Variants of a minibinder against N-acyltransferase YncA

The target was N-acyltransferase YncA from Eubacteriales.

Target sequence: MESLIRRAKEADLARITEIYNWAVENTTASFDISPQTLEQRASWFSHYNGRHPLLVSELDGNVAGYACLSEFRAKEGYKDTCELSLYVDPAYWRQGIGWKLMKEVIEAGREKGFHVIISCITSDNEVSIKMHERYGFELCGHLKESGHKFGKYLDCLFYQLFL

Starting binder sequence: GYNEEEFKGMSPRAQKIVKSIRELSAKLKRYRKRLGELKAKGGRSEEEEIEIEDAELYIRKLKRMLPGLRANLAKALQ

In silico complex, binder last:
Amino acid sequence: MESLIRRAKEADLARITEIYNWAVENTTASFDISPQTLEQRASWFSHYNGRHPLLVSELDGNVAGYACLSEFRAKEGYKDTCELSLYVDPAYWRQGIGWKLMKEVIEAGREKGFHVIISCITSDNEVSIKMHERYGFELCGHLKESGHKFGKYLDCLFYQLFL
Amino acid sequence: GYNEEEFKGMSPRAQKIVKSIRELSAKLKRYRKRLGELKAKGGRSEEEEIEIEDAELYIRKLKRMLPGLRANLAKALQ
């Protein structure tokens, strides 16, 4: 069974939002506390109309996950640094979708001339940590107890990949 | 667990949490079964060794998530 990685289109937004909000409500992969409205996600989506890639994984006509490279920080000196986010619908876990999304979004970042990709990963997210290590990301920062969710403090790990 | 009548009487938020718990519990059971099958096999390929590692990572992830979801459900039912 082969997934197709493609650029996201406006029609995907509702599904992307559903995938993200599941992660918000059920995991520490996002530090958003409350699910986002479609209007909020439409605003978010508007940032991916140029240099910053937003890719979806389509399997059997269904969007199964997405990955994006967002602005790291607004200041001009950070223009060639981007931040990776990747989410897979749990119905599609362990089918290689996360791996393929990671591969393709890294290549998209290289093609767009970014110099470094940064990922912020909660310390208990062993799946994400292992995936990043397998793609050659290296730990470059550890912010202790910088997040708070589900009644507990969580460390944030920063991983980086030079393109 | 909750029967169909109990489920239908829940708020939309509580229903979402119940559906997540059901789905993730089923995945945990399925992943444990596959892990057992792989570990019982002799002469495993490199790909199968990677599959074992990934299964173990996901099993730990699911075991950490489920108690939090059950606690959230309890709050949503109050």
């Amino acid at each position: 069974m082969e997934s197709l990685i493609r650029r996201a289109k406006e029609a995907d937004l509702a599904r992307i939002t559903e995938i993200y909000n599941w992660a918000v409500e059920n995991t520490t992969a996002s530090f958003d506390i409350s699910p986002q409205t479609l209007e909020q996600r439409a605003s978010w989506f508007s940032h991916y109309n140029g240099r910053h890639p937003l890719l979806v994984s389509e399997l059997d006509g269904n969007v199964a996950g997405y990955a994006c490279l967002s602005e790291f920080r607004a200041k001009e000196g950070y223009k060639d640094t981007c931040e990776l986010s990747l989410y897979v619908d749990p119905a599609y876990w362990r089918q290689g979708i996360g791996w393929k999304l990671m591969k393709e979004v890294i290549e998209a970042g290289r093609e767009k001339g970014f110099h470094v990709i940064i990922s912020c990963i909660t310390s208990d997210n062993e799946v994400s940590i292992k995936m990043h290590e397998r793609y050659g990301f290296e730990l470059c920062g550890h912010l202790k107890e910088s997040g708070h969710k589900f009644g507990k403090y969580l460390d944030c790990l920063f991983y980086q990949l030079f393109l | 667990g909750y029967n169909e009548e109990e489920f239908k009487g829940m708020s939309p938020r509580a229903q979402k949490i119940v559906k997540s718990i059901r789905e993730l519990s089923a995945k945990l059971k399925r992943y444990r079964k596959r892990l057992g099958e792989l570990k019982a096999k002799g002469g495993r390929s490199e790909e199968e060794e990677i599959e074992i590692e990934d299964a173990e990572l996901y099993i730990r992830k699911l075991k950490r998530m489920l108690p939090g979801l059950r606690a959230n459900l309890a709050k949503a039912l109050q």

Every structure and change in binding described here was computed rather than measured.

The first trial made E53I in the binder's third helix, where Glu53 lay against target Lys130 and formed salt bridges with it and Arg134. The variant ranked lower than the start and was dropped. It could not be placed reliably on the target, so its contacts were unknown, but isoleucine has no charge to offer those basic residues.

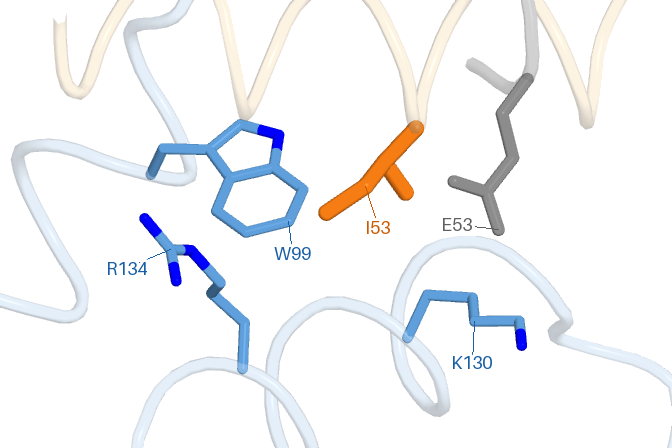
E53I near target Trp99, Lys130 and Arg134, with the old side chain gray, the new one orange and target residues blue. These views use one predicted model apiece and draw its polar contacts as dashes; the text follows the consensus of the predictions, so the two can differ.

M65V replaced a third-helix methionine that touched target Trp22 and Asn26. Predicted binding was greatly improved, and this became the best design so far. Val65 touched only Trp22, while binder Leu62 now reached target Trp93 and binder Lys27 moved from target Pro90 to Ala91. The shorter side chain may have let the helix settle closer to the tryptophans.

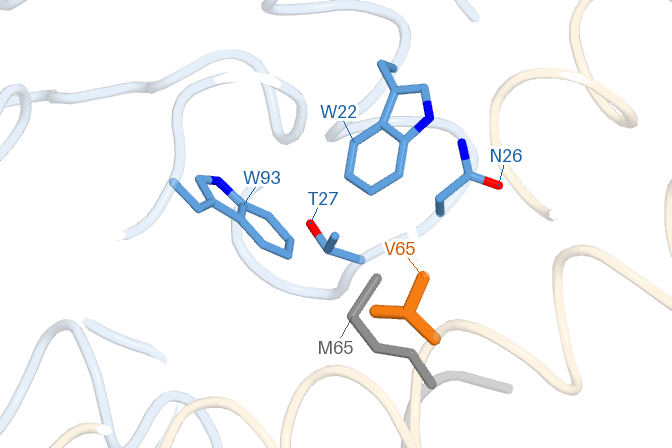
M65V with target Trp22, Asn26, Thr27 and Trp93.

One turn along, L69N changed a leucine that rested on target Asn26. The modelled interface deteriorated sharply, and leucine was retained. Asn69 made a hydrogen bond to Asn26, and binder Glu53 stopped packing against target Lys130. The new bond probably could not repay the lost nonpolar contact, since polar groups must shed water to pair.

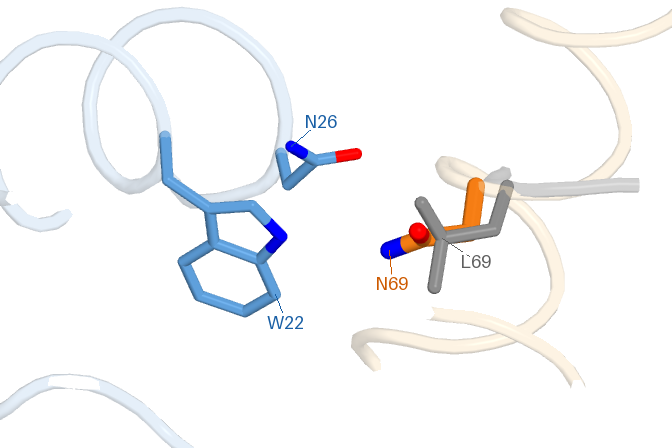
L69N beside target Trp22 and Asn26.

The fourth trial combined R13D and Y58L. Binder Arg13, in the second helix, formed a salt bridge with target Glu25, while Tyr58, in the third, contacted target Trp93, Arg94 and Val127. The pair ranked far lower and was discarded. Asp13 made no lasting contact and Leu58 kept only Arg94, losses that new contacts elsewhere did not offset. The reversed charge, the missing ring or both could have been responsible.

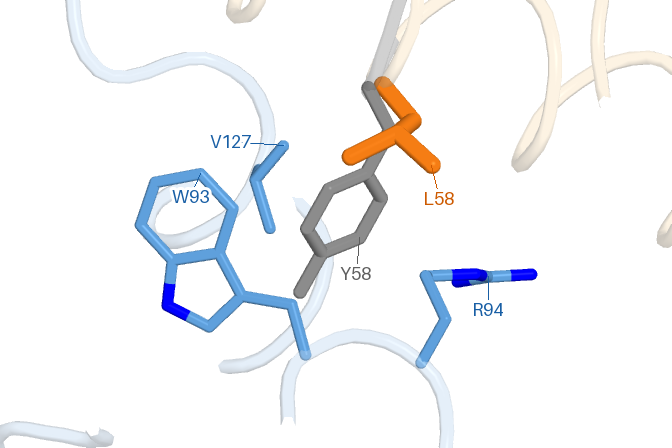
Y58L with target Trp93, Arg94 and Val127.

E23L altered a second-helix glutamate lying against Ala91 in a target loop. The result was expected to be a stronger binder and was carried forward. Leu23 covered target Pro90 as well as Ala91, and these small nonpolar residues likely suited a hydrocarbon neighbour better than a carboxylate.

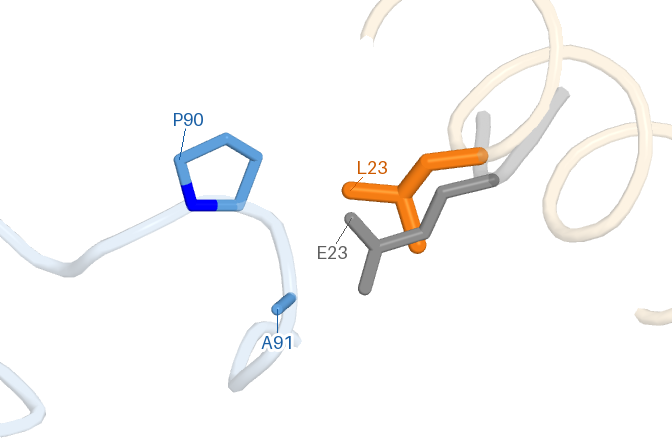
E23L next to target Pro90 and Ala91.

In the third helix, K61L exchanged a lysine that leaned on target Trp93. The modelled interface improved, so the best design so far now held M65V, E23L and K61L. Leu61 met the same tryptophan, though binder Leu62 lost touch with it. Leucine plausibly covered the indole ring without the cost of partly burying a charge.

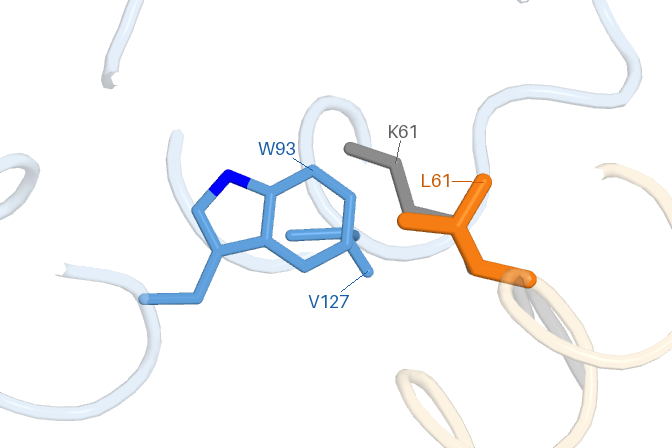
K61L with target Trp93 and Val127.

A55Q lengthened a third-helix alanine that only grazed target Arg94. Predicted binding was essentially unchanged, and alanine stayed. Gln55 also just brushed Arg94, suggesting a peripheral position. Elsewhere, binder Asp54 gained a salt bridge to that arginine, binder Glu51 lost a backbone hydrogen bond to it, and binder Leu23 left target Pro90.

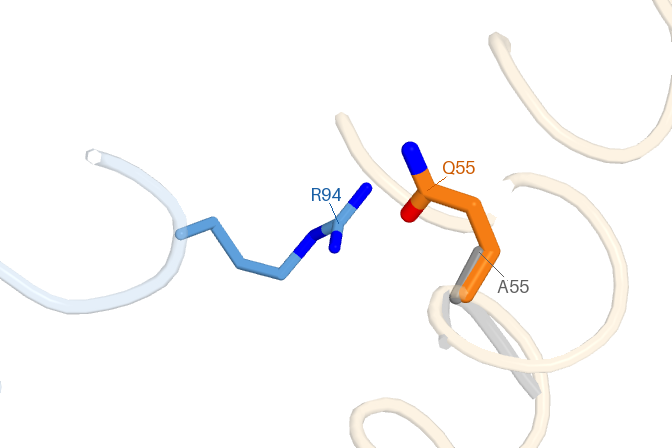
A55Q beside target Arg94.

Next came R64K, at a third-helix arginine that touched target Asp124 and hydrogen-bonded to its backbone. The variant ranked about level with the best design so far and was not adopted. Lys64 preserved the hydrogen bond and formed a salt bridge with target Glu126, so either long, positive side chain seemed to suit this acidic patch.

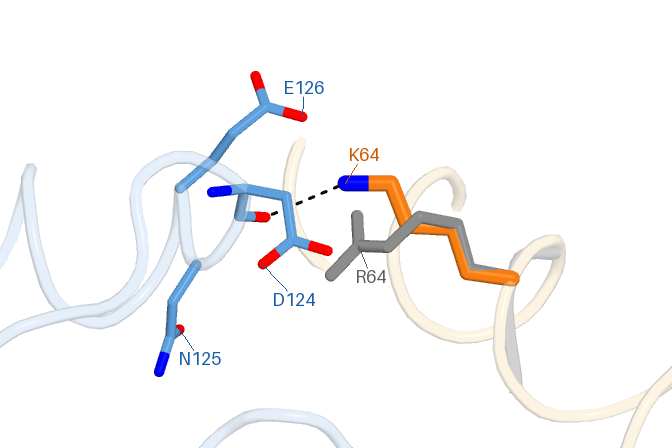
R64K with target Asp124, Asn125 and Glu126.

The ninth trial paired L57Q with V65M. In the binder's third helix, Leu57 lay across target Glu126, Val127 and Lys130, and Val65 sat on target Trp22. Predicted binding was greatly reduced, and neither mutation was kept. Gln57 held only Lys130, while Met65 still met Trp22. Undoing the second trial's gain probably contributed, which left the cost of a polar residue at position 57 uncertain.

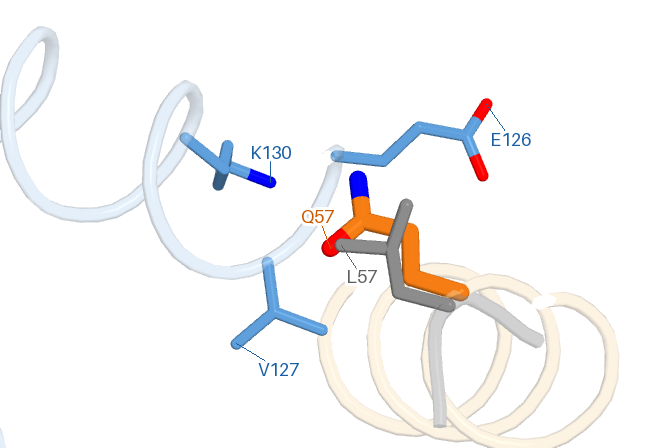
L57Q with target Glu126, Val127 and Lys130.

L23F put an aromatic ring in place of the binder leucine covering target Pro90 and Ala91. This design was expected to be a much weaker binder and was set aside. Phe23 touched only Ala91, and binder Ser20 lost its hydrogen bond to target Trp22. The ring may have been too bulky for the loop, nudging the second helix out of place.

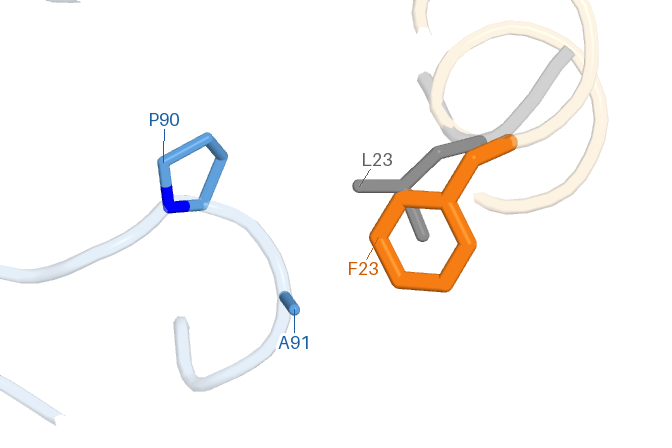
L23F next to target Pro90 and Ala91.

K27S shortened a second-helix lysine that contacted target Ala91 and hydrogen-bonded to its backbone. The ranking hardly moved, and lysine was retained. Ser27 had no persistent partner, while binder Leu62 regained target Trp93. The lysine's bond was perhaps worth little because water could readily replace it.

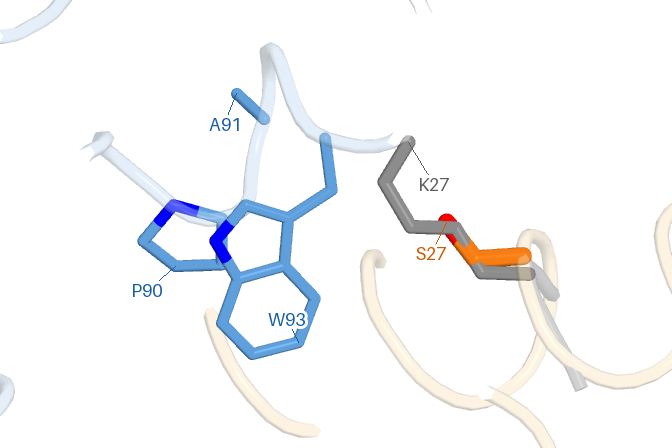
K27S near target Pro90, Ala91 and Trp93.

K29P and Y58Q were then made together. Binder Lys29, in the second helix, had no stable contact with the target, whereas Tyr58 spanned target Trp93, Arg94 and Val127. The modelled interface deteriorated greatly, and both were dropped. Pro29 likewise did not engage the target, and Gln58 reached only Arg94. Proline can disrupt a helix and glutamine lacks tyrosine's broad face, but this trial could not separate those effects.

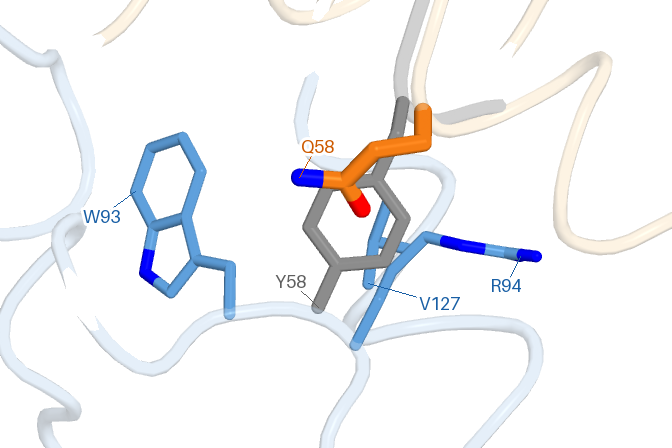
Y58Q with target Trp93, Arg94 and Val127.

E53L returned to the binder glutamate that paired with target Lys130 and Arg134. Predicted binding was reduced, so glutamate stayed. Leu53 found no lasting contact, and binder Leu23 slipped off target Pro90. Together with E53I, this suggested that the position depended on negative charge, for which nonpolar bulk was no substitute.

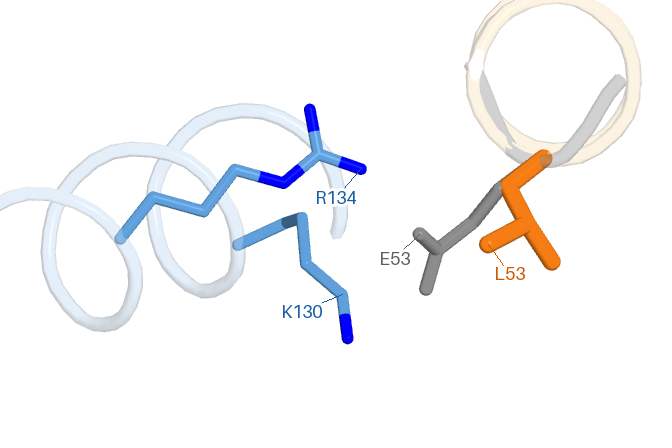
E53L beside target Lys130 and Arg134.

The fourteenth trial made Y58Q alone, again replacing the ring that met target Trp93, Arg94 and Val127. It ranked far lower and was discarded. No dependable bound arrangement emerged, so contacts could not explain the result. Still, this mutation was enough for a large drop without K29P, supporting the inference that the tyrosine anchored the interface.

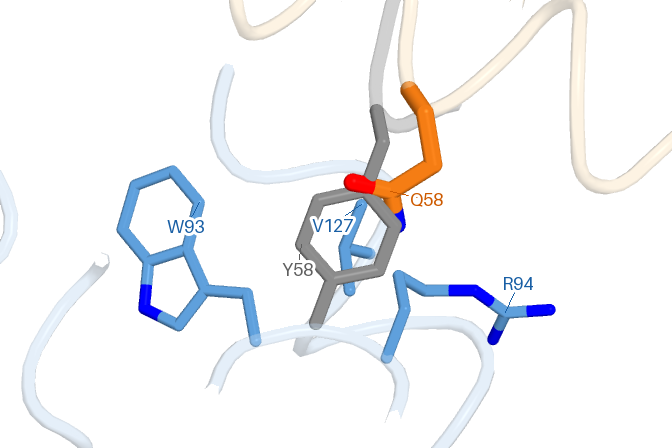
Y58Q among target Trp93, Arg94 and Val127.

Y31W and G68Q followed as a pair. Binder Tyr31, in the second helix, lay against target Arg94, while Gly68, in the third, had no regular partner. The modelled interface improved, and both mutations were kept. Trp31 stayed on Arg94, and Gln68 reached target Asn26 and Phe150. Among other shifts, binder Asn72 hydrogen-bonded to the backbone of target Glu25, and binder Asp54 switched its salt bridge from target Arg134 to Arg94. A wider ring against arginine, glutamine's added reach or a steadier helix without glycine could each have helped, as neither mutation was tried alone.

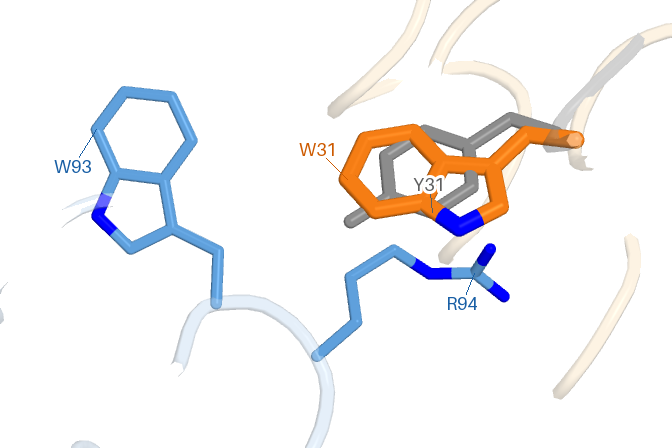
Y31W with target Trp93 and Arg94.

That design, carrying E23L, Y31W, K61L, M65V and G68Q, was the best overall. It ranked far higher than the start, and its interface was predicted with confidence.

Final binder sequence: GYNEEEFKGMSPRAQKIVKSIRLLSAKLKRWRKRLGELKAKGGRSEEEEIEIEDAELYIRLLKRVLPQLRANLAKALQ

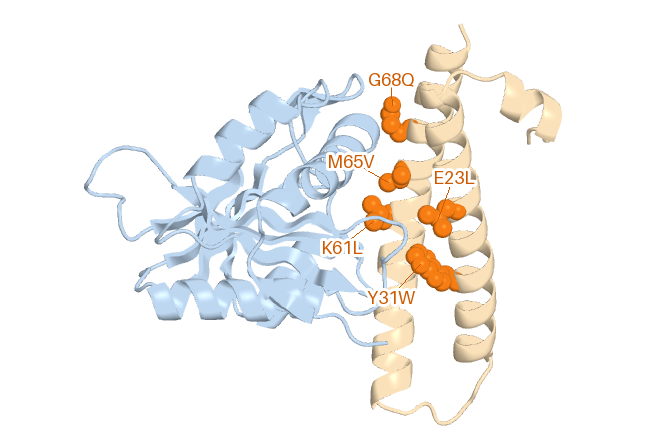
The whole final complex, with the target pale blue, the binder pale orange and side chains that differ from the start as orange spheres.

The predictions favored a binder that covered target Trp22, Trp93 and Val127 with well-fitted, largely nonpolar side chains: an aromatic tyrosine at binder position 58, leucine at 61 and a compact valine at 65. Around these, they favored leucine at 23 against target Ala91, leucine at 69 against target Asn26, and glutamate at 53 facing target Lys130 and Arg134. Either arginine or lysine served at 64, near target Asp124 and Glu126. Binder Trp31 and Gln68 were favored as a pair, support for Leu57 was less direct, and positions 27 and 55 tolerated the mutations tried. The changes to avoid in the binder were trading the ring at 58 for a smaller side chain, replacing the charge at 53 with hydrocarbon, oversizing 23 or 65, and putting a short polar residue at 69, even one that offered a hydrogen bond.